Interviewer: The target is a bacterial DUF507 family protein, possibly a single domain of it: MRLTEYEISKIVHKVFTTWKAEKLMTPIASEGEILLLLEDLLRKNMQAEDALNLEVQKMVDALVEQSPEEIDQHKMFQLVKKQLIKERKLVI

The starting binder is a nanobody: QVQLQESGGGLVQAGGSLRLSCAASAALSRFLIVGWYRQAPGKERAAAAAAVADGGTDAADSVKGRFTISRDNAKNTVYLQMNSLKPEDTAVYYCAAMDSSSASPLYWGQGTQVTVSS

Backbone model:
Amino acid sequence: MRLTEYEISKIVHKVFTTWKAEKLMTPIASEGEILLLLEDLLRKNMQAEDALNLEVQKMVDALVEQSPEEIDQHKMFQLVKKQLIKERKLVI
Amino acid sequence: QVQLQESGGGLVQAGGSLRLSCAASAALSRFLIVGWYRQAPGKERAAAAAAVADGGTDAADSVKGRFTISRDNAKNTVYLQMNSLKPEDTAVYYCAAMDSSSASPLYWGQGTQVTVSS
């Protein structure tokens, strides 16, 4: 599932304001700079997962060779994705 | 280049069992996915069973509950246990593997014939 730019902004602002109110962080840069950094990190993480999903889909497609499907492609997709996350030590 | 060698094919009566083996020239731990494919006369090759390195497996609906894929990393061998065989299972069975570092092409074995007589 992909978040819109609006949803990204709302999540980041909510997280940031909660952390500030709970005194869970001490800012070392401007509030605007921190918010942009957090938004960029979230966006890059979503982009990395999107890229992984495309790669996993290509692997699953190669496994089934586009013949009429007997293998559960959804199950295989999840198994392959989980294994690649583990092997590549990805944070997704 | 990785080489895969199948063995264990042959003629078996319907209802019988057969175990196929696939020896790999490289450590099995290096493969993201291993699998067994089959090509029946007049049909395209199709996946019968697959396993990921962490032990997750799946099998085609037509063989689910009858075929079990497994891997033995110590012996560098992939197995396909085939039970309750039917004449429709008659095919050439191929071992295949996908390398973790090179995700696109599958390595293929030469194939082994399984014939199930009624």
């Amino acid at each position: 599932m992909r978040l819109t730019e609006y949803e990204i902004s709302k999540i980041v602002h909510k997280v940031f304001t909660t952390w500030k109110a709970e005194k869970l962080m001490t800012p070392i840069a401007s509030e605007g700079e921190i918010l942009l950094l957090l938004e960029d990190l979230l966006r890059k993480n979503m982009q990395a997962e999107d890229a992984l999903n495309l790669e996993v889909q290509k692997m699953v497609d190669a496994l089934v060779e586009q013949s009429p499907e007997e293998i559960d492609q959804h199950k295989m997709f999840q198994l392959v994705k989980k294994q690649l996350i583990k092997e590549r030590k990805l944070v997704i | 280049q990785v080489q895969l060698q199948e063995s264990g094919g042959g003629l078996v009566q319907a209802g019988g069992s057969l175990r196929l083996s696939c020896a790999a020239s490289a450590a099995l731990s290096r493969f993201l996915i291993v699998g067994w494919y089959r090509q029946a006369p007049g049909k395209e090759r199709a996946a019968a069973a697959a396993a990921v390195a962490d032990g997750g497996t799946d099998a085609a609906d037509s063989v689910k509950g009858r075929f079990t894929i497994s891997r033995d990393n110590a012996k560098n061998t992939v197995y396909l246990q085939m039970n309750s065989l039917k004449p429709e299972d008659t095919a050439v069975y191929y071992c295949a593997a996908m390398d973790s570092s090179s995700a696109s092409p599958l390595y293929w074995g030469q194939g082994t014939q399984v014939t199930v007589s009624s």

Where do they meet?

Designer: On a mostly helical surface, where the target's hydrophobic M59, L63, L79, V80 and L84 lie among polar residues such as K75 and Q83. The nanobody uses all three CDR loops, and its framework also reaches a target loop around E65 to I71. Numbering is sequential along each chain, with no antibody scheme. Every structure and binding effect here is predicted, and none is measured.

Interviewer: With the starting design as the reference, what does D54M do?

Designer: Predicted affinity falls. In CDR2, D54 rests against the target's Q83 and hydrogen-bonds to it through the backbone. The methionine design cannot be placed reliably, so the cause is unclear.

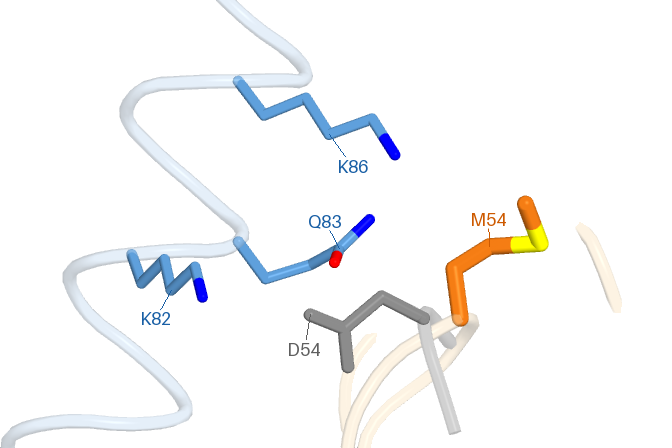
D54M near target K82, Q83 and K86, with the old side chain gray, the new one orange and target residues blue. The close-ups each come from a single predicted structure, whose polar contacts are dashed; a bond that most other predictions lack is treated as absent in the text.

Interviewer: What about L32F, in CDR1?

Designer: It is predicted to be deleterious. Leucine sits against the target's M59, Q83 and L84, and phenylalanine also reaches V80 and E87. Binder D58 gains target M76, while binder A53 loses Q83. The ring may be too bulky to fit comfortably, despite touching more.

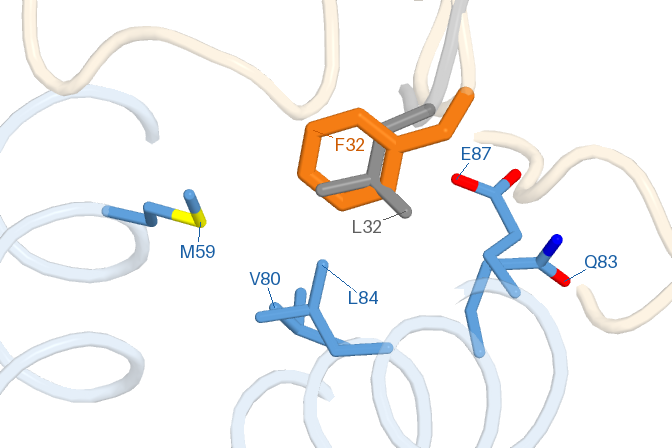
L32F with target M59, V80, Q83, L84 and E87.

Interviewer: And G55S, in CDR2?

Designer: Predicted affinity rises, and this becomes the reference. Glycine has no lasting contact, whereas serine hydrogen-bonds to the target's Q83. Binder V52 gains target M76, though D54 loses its backbone bond. The new hydrogen bond probably helps, and replacing glycine may also steady the loop.

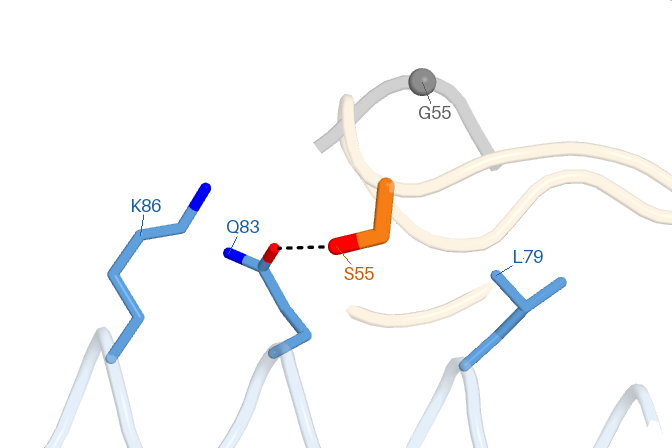
G55S near target L79, Q83 and K86, with the old binder laid onto the new pose.

Interviewer: How does S102G fare, in CDR3?

Designer: It is predicted to be neutral, so the reference stays. Serine lies against the target's M59 and glycine only grazes it, suggesting that this contact contributes little.

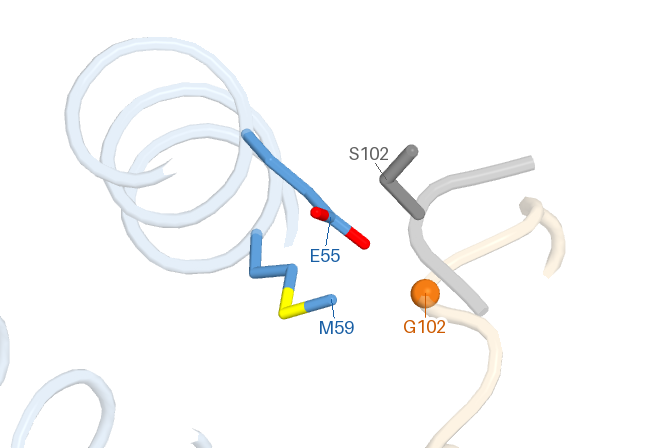
S102G beside target E55 and M59.

Interviewer: What happens with D58E+A59G+S102D?

Designer: Predicted affinity is about the same, and none is kept. In CDR2, E58 touches the target's K75 and M76 but lacks aspartate's salt bridge to K75 and hydrogen bond to the D72 backbone. Binder position 59 stays marginal, and D102 lands near the like-charged target E55. New contacts from binder E44 to target Q66 and binder A50 to M76 may offset those costs.

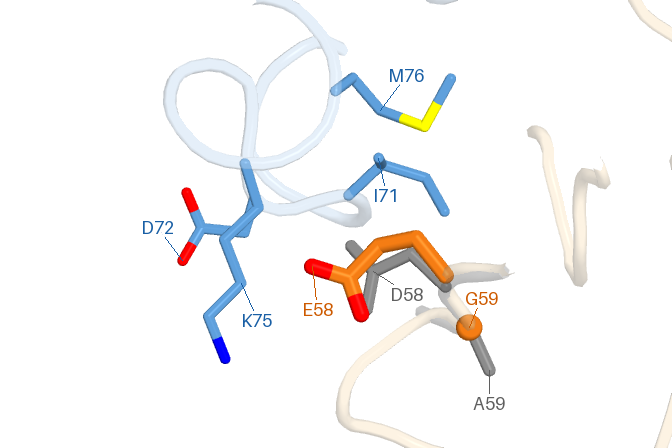
D58E+A59G with target I71, D72, K75 and M76.

Interviewer: And M98V, in CDR3?

Designer: That design is less likely to bind, by the model. Methionine lies against the target's M59, while valine merely brushes L63. The shorter, branched side chain apparently lacks the reach for this hydrophobic patch.

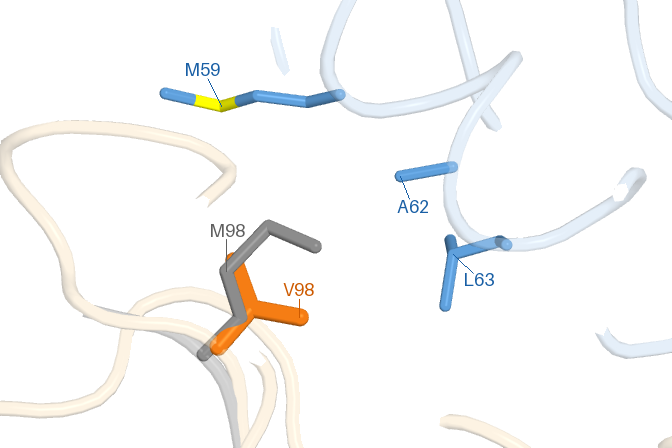
M98V near target M59, A62 and L63.

Interviewer: What does I33L+D54E+G56F do?

Designer: The predicted effect is strongly negative. In the reference, I33 of CDR1 contacts the target's L63 and V80, while D54 and G56 of CDR2 skim Q83 and L79, respectively. The new design has no dependable binding arrangement, and no single mutation can be blamed.

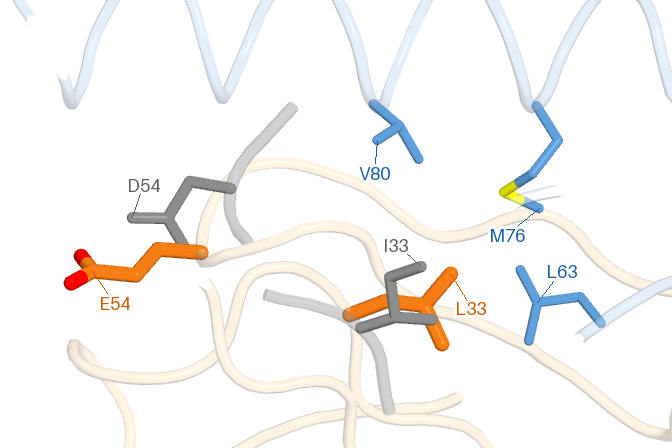
I33L+D54E with target L63, M76 and V80.

Interviewer: How about A53G+D58I+S100R?

Designer: Predicted affinity is higher, and all three join G55S in the reference. I58 trades aspartate's polar bonds for packing against the target's I71, D72, K75 and M76. In CDR3, R100 forms a salt bridge with target E87, replacing serine's backbone bond to target R88. G53 eases away from Q83, while binder D54 and S55 gain backbone bonds to it, and some other contacts go, including binder I33 with V80. Hydrophobic packing, charge pairing and loop adjustment are all plausible contributors, but none is isolated.

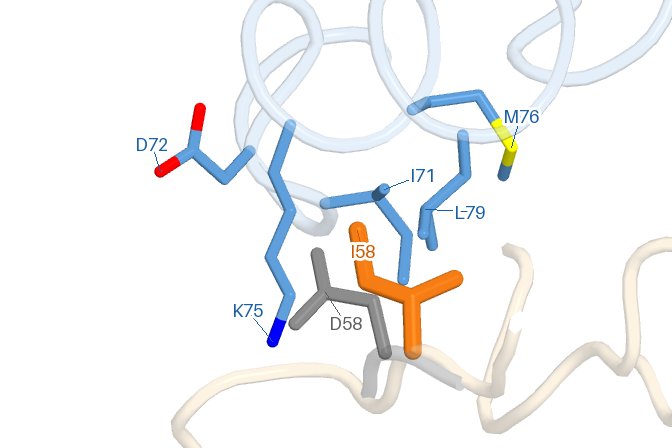
D58I among target I71, D72, K75, M76 and L79.

Interviewer: What comes of D54S+G56N+L106T?

Designer: Predicted affinity is lower, so the reference holds. N56 settles against the target's L79, but S54 loses the backbone bond to Q83, and T106 in CDR3 gives up leucine's contact with L63. Binder S55 also loses its hydrogen bonds to Q83. Together, these losses may outweigh the gain.

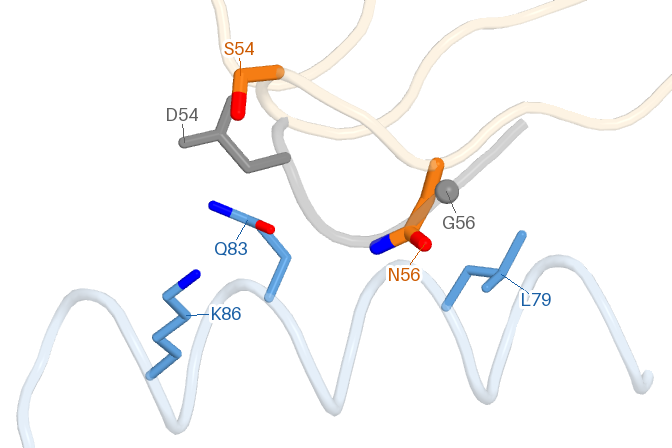
D54S+G56N near target L79, Q83 and K86.

Interviewer: And L32V+G53W+G56L?

Designer: By the model, this design is far less likely to bind. It shortens the side chain facing the target's M59, Q83 and L84, and puts bulk on two glycines lying just beside Q83 and L79. Crowding in CDR2 is possible, but the complex is too uncertain to show it.

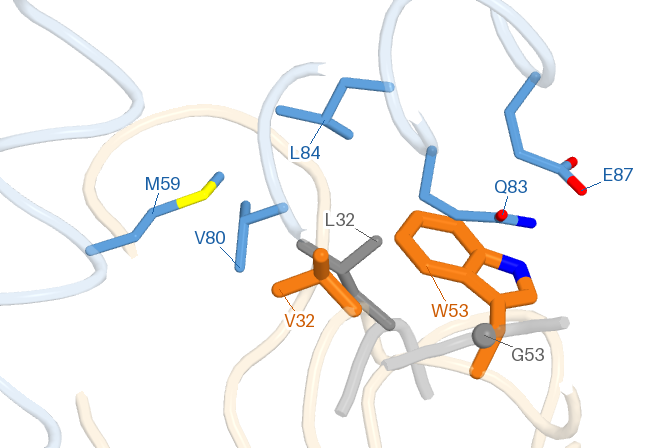
L32V+G53W with target M59, V80, Q83, L84 and E87.

Interviewer: What about I33V?

Designer: It is predicted to be beneficial and enters the reference. Valine keeps isoleucine's contact with the target's L63 using one carbon fewer, and framework A47 loses touch with target I71. The contacts don't explain the gain.

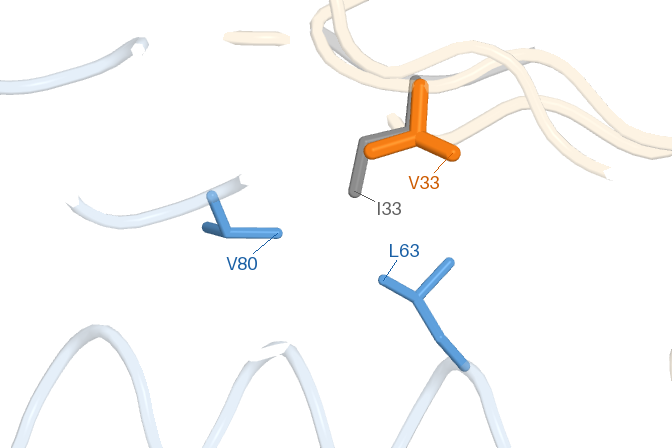
I33V beside target L63 and V80.

Interviewer: How does V33I+V52Y+S55I compare?

Designer: Predicted affinity falls sharply, and no trustworthy pose emerges. In the reference, V52 nestles against the target's L79, V80 and Q83, and S55 hydrogen-bonds to Q83. Tyrosine needs much more room, and isoleucine has no hydroxyl. Since earlier references accommodate I33, the CDR2 mutations are the likelier cause.

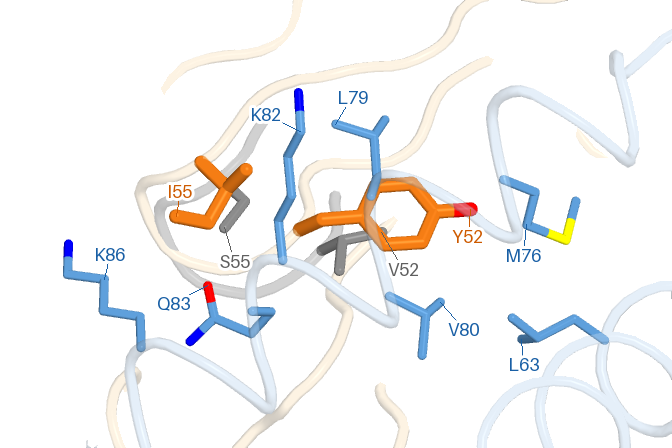
V52Y+S55I with target residues including M76, L79, V80, K82 and Q83.

Interviewer: What does I58M do?

Designer: The predicted effect is neutral, and isoleucine stays. Methionine meets the same target residues, I71, D72, K75 and M76, while binder A47 regains I71. This spot seems to accept either hydrophobic shape.

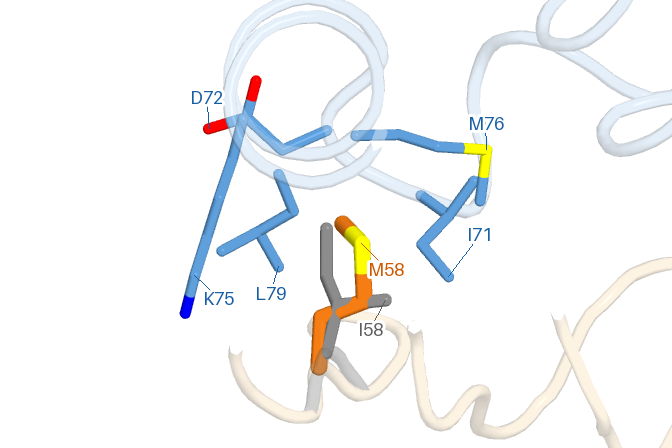
I58M among target I71, D72, K75, M76 and L79.

Interviewer: And I58V+R100Y+A103R?

Designer: Predicted affinity hardly moves, so these are not carried forward. V58 retains the target's I71 and K75 but loses D72 and M76. Y100 replaces the salt bridge with a hydrogen bond to target Q83 and packing against Q83, L84 and E87. In CDR3, R103 loses alanine's contact with M59, which binder S102 picks up. Gains and losses may cancel.

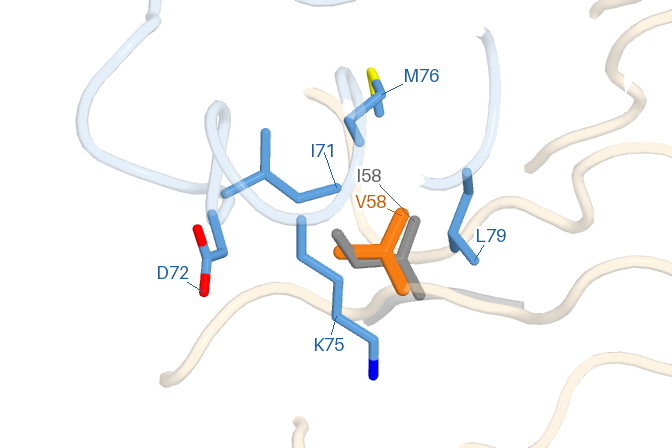
I58V with target I71, D72, K75, M76 and L79.

Interviewer: What about D54S alone?

Designer: It is predicted to be neutral, and aspartate remains. Serine preserves the backbone bond to the target's Q83 and adds a hydrogen bond to K86. This hints that the drop with D54S+G56N+L106T involves the other mutations, although the reference now differs at position 33.

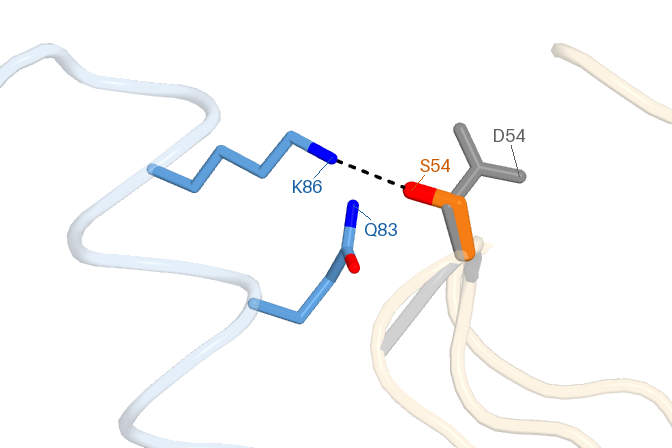
D54S beside target Q83 and K86.

Interviewer: How does V52Q fare?

Designer: Predicted affinity is much lower. Glutamine still touches the target's L79 and V80 but no longer Q83. Binder S55 loses its bond to the Q83 backbone, and I58 loses target D72. A longer, polar side chain probably suits this hydrophobic patch poorly and disturbs the loop around it.

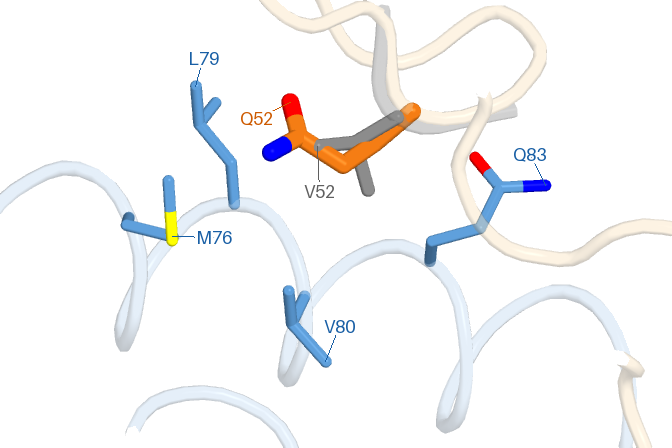
V52Q near target M76, L79, V80 and Q83.

Interviewer: Which design comes out best overall?

Designer: The one carrying I33V+A53G+G55S+D58I+S100R: QVQLQESGGGLVQAGGSLRLSCAASAALSRFLVVGWYRQAPGKERAAAAAAVGDSGTIAADSVKGRFTISRDNAKNTVYLQMNSLKPEDTAVYYCAAMDRSSASPLYWGQGTQVTVSS

Its predicted affinity is far higher than the starting design's, though confidence in the modelled interface is only moderate.

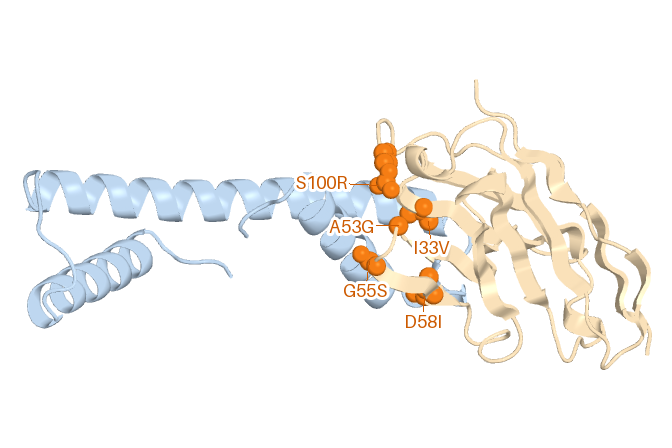
The whole final complex, with the target pale blue, the binder pale orange and side chains that differ from the start as orange spheres.

Interviewer: So what does this target want from a binder?

Designer: The predictions favor well-sized hydrophobic side chains against its helices: binder L32 on target M59 and L84, V33 on L63, V52 on L79 and V80, and the long M98 on M59 and L63. They also favor hydrogen bonds to target Q83, from a small polar S55 and the backbone of position 54, where aspartate and serine do equally well.

Binder position 58 accepts isoleucine or methionine against target I71, K75 and M76, and R100 pairs with target E87, though the predicted benefit of I58 and R100 appears only together with G53. Framework Y37, R45 and W108 hold the target's stretch from L63 to S67, but no mutation tests them.

The predictions argue against phenylalanine at binder position 32, glutamine at 52, methionine at 54 and valine at 98. Combinations that add large hydrophobic or aromatic side chains at 52, 53, 55 or 56 fare especially poorly, so the model favors keeping that part of CDR2 compact.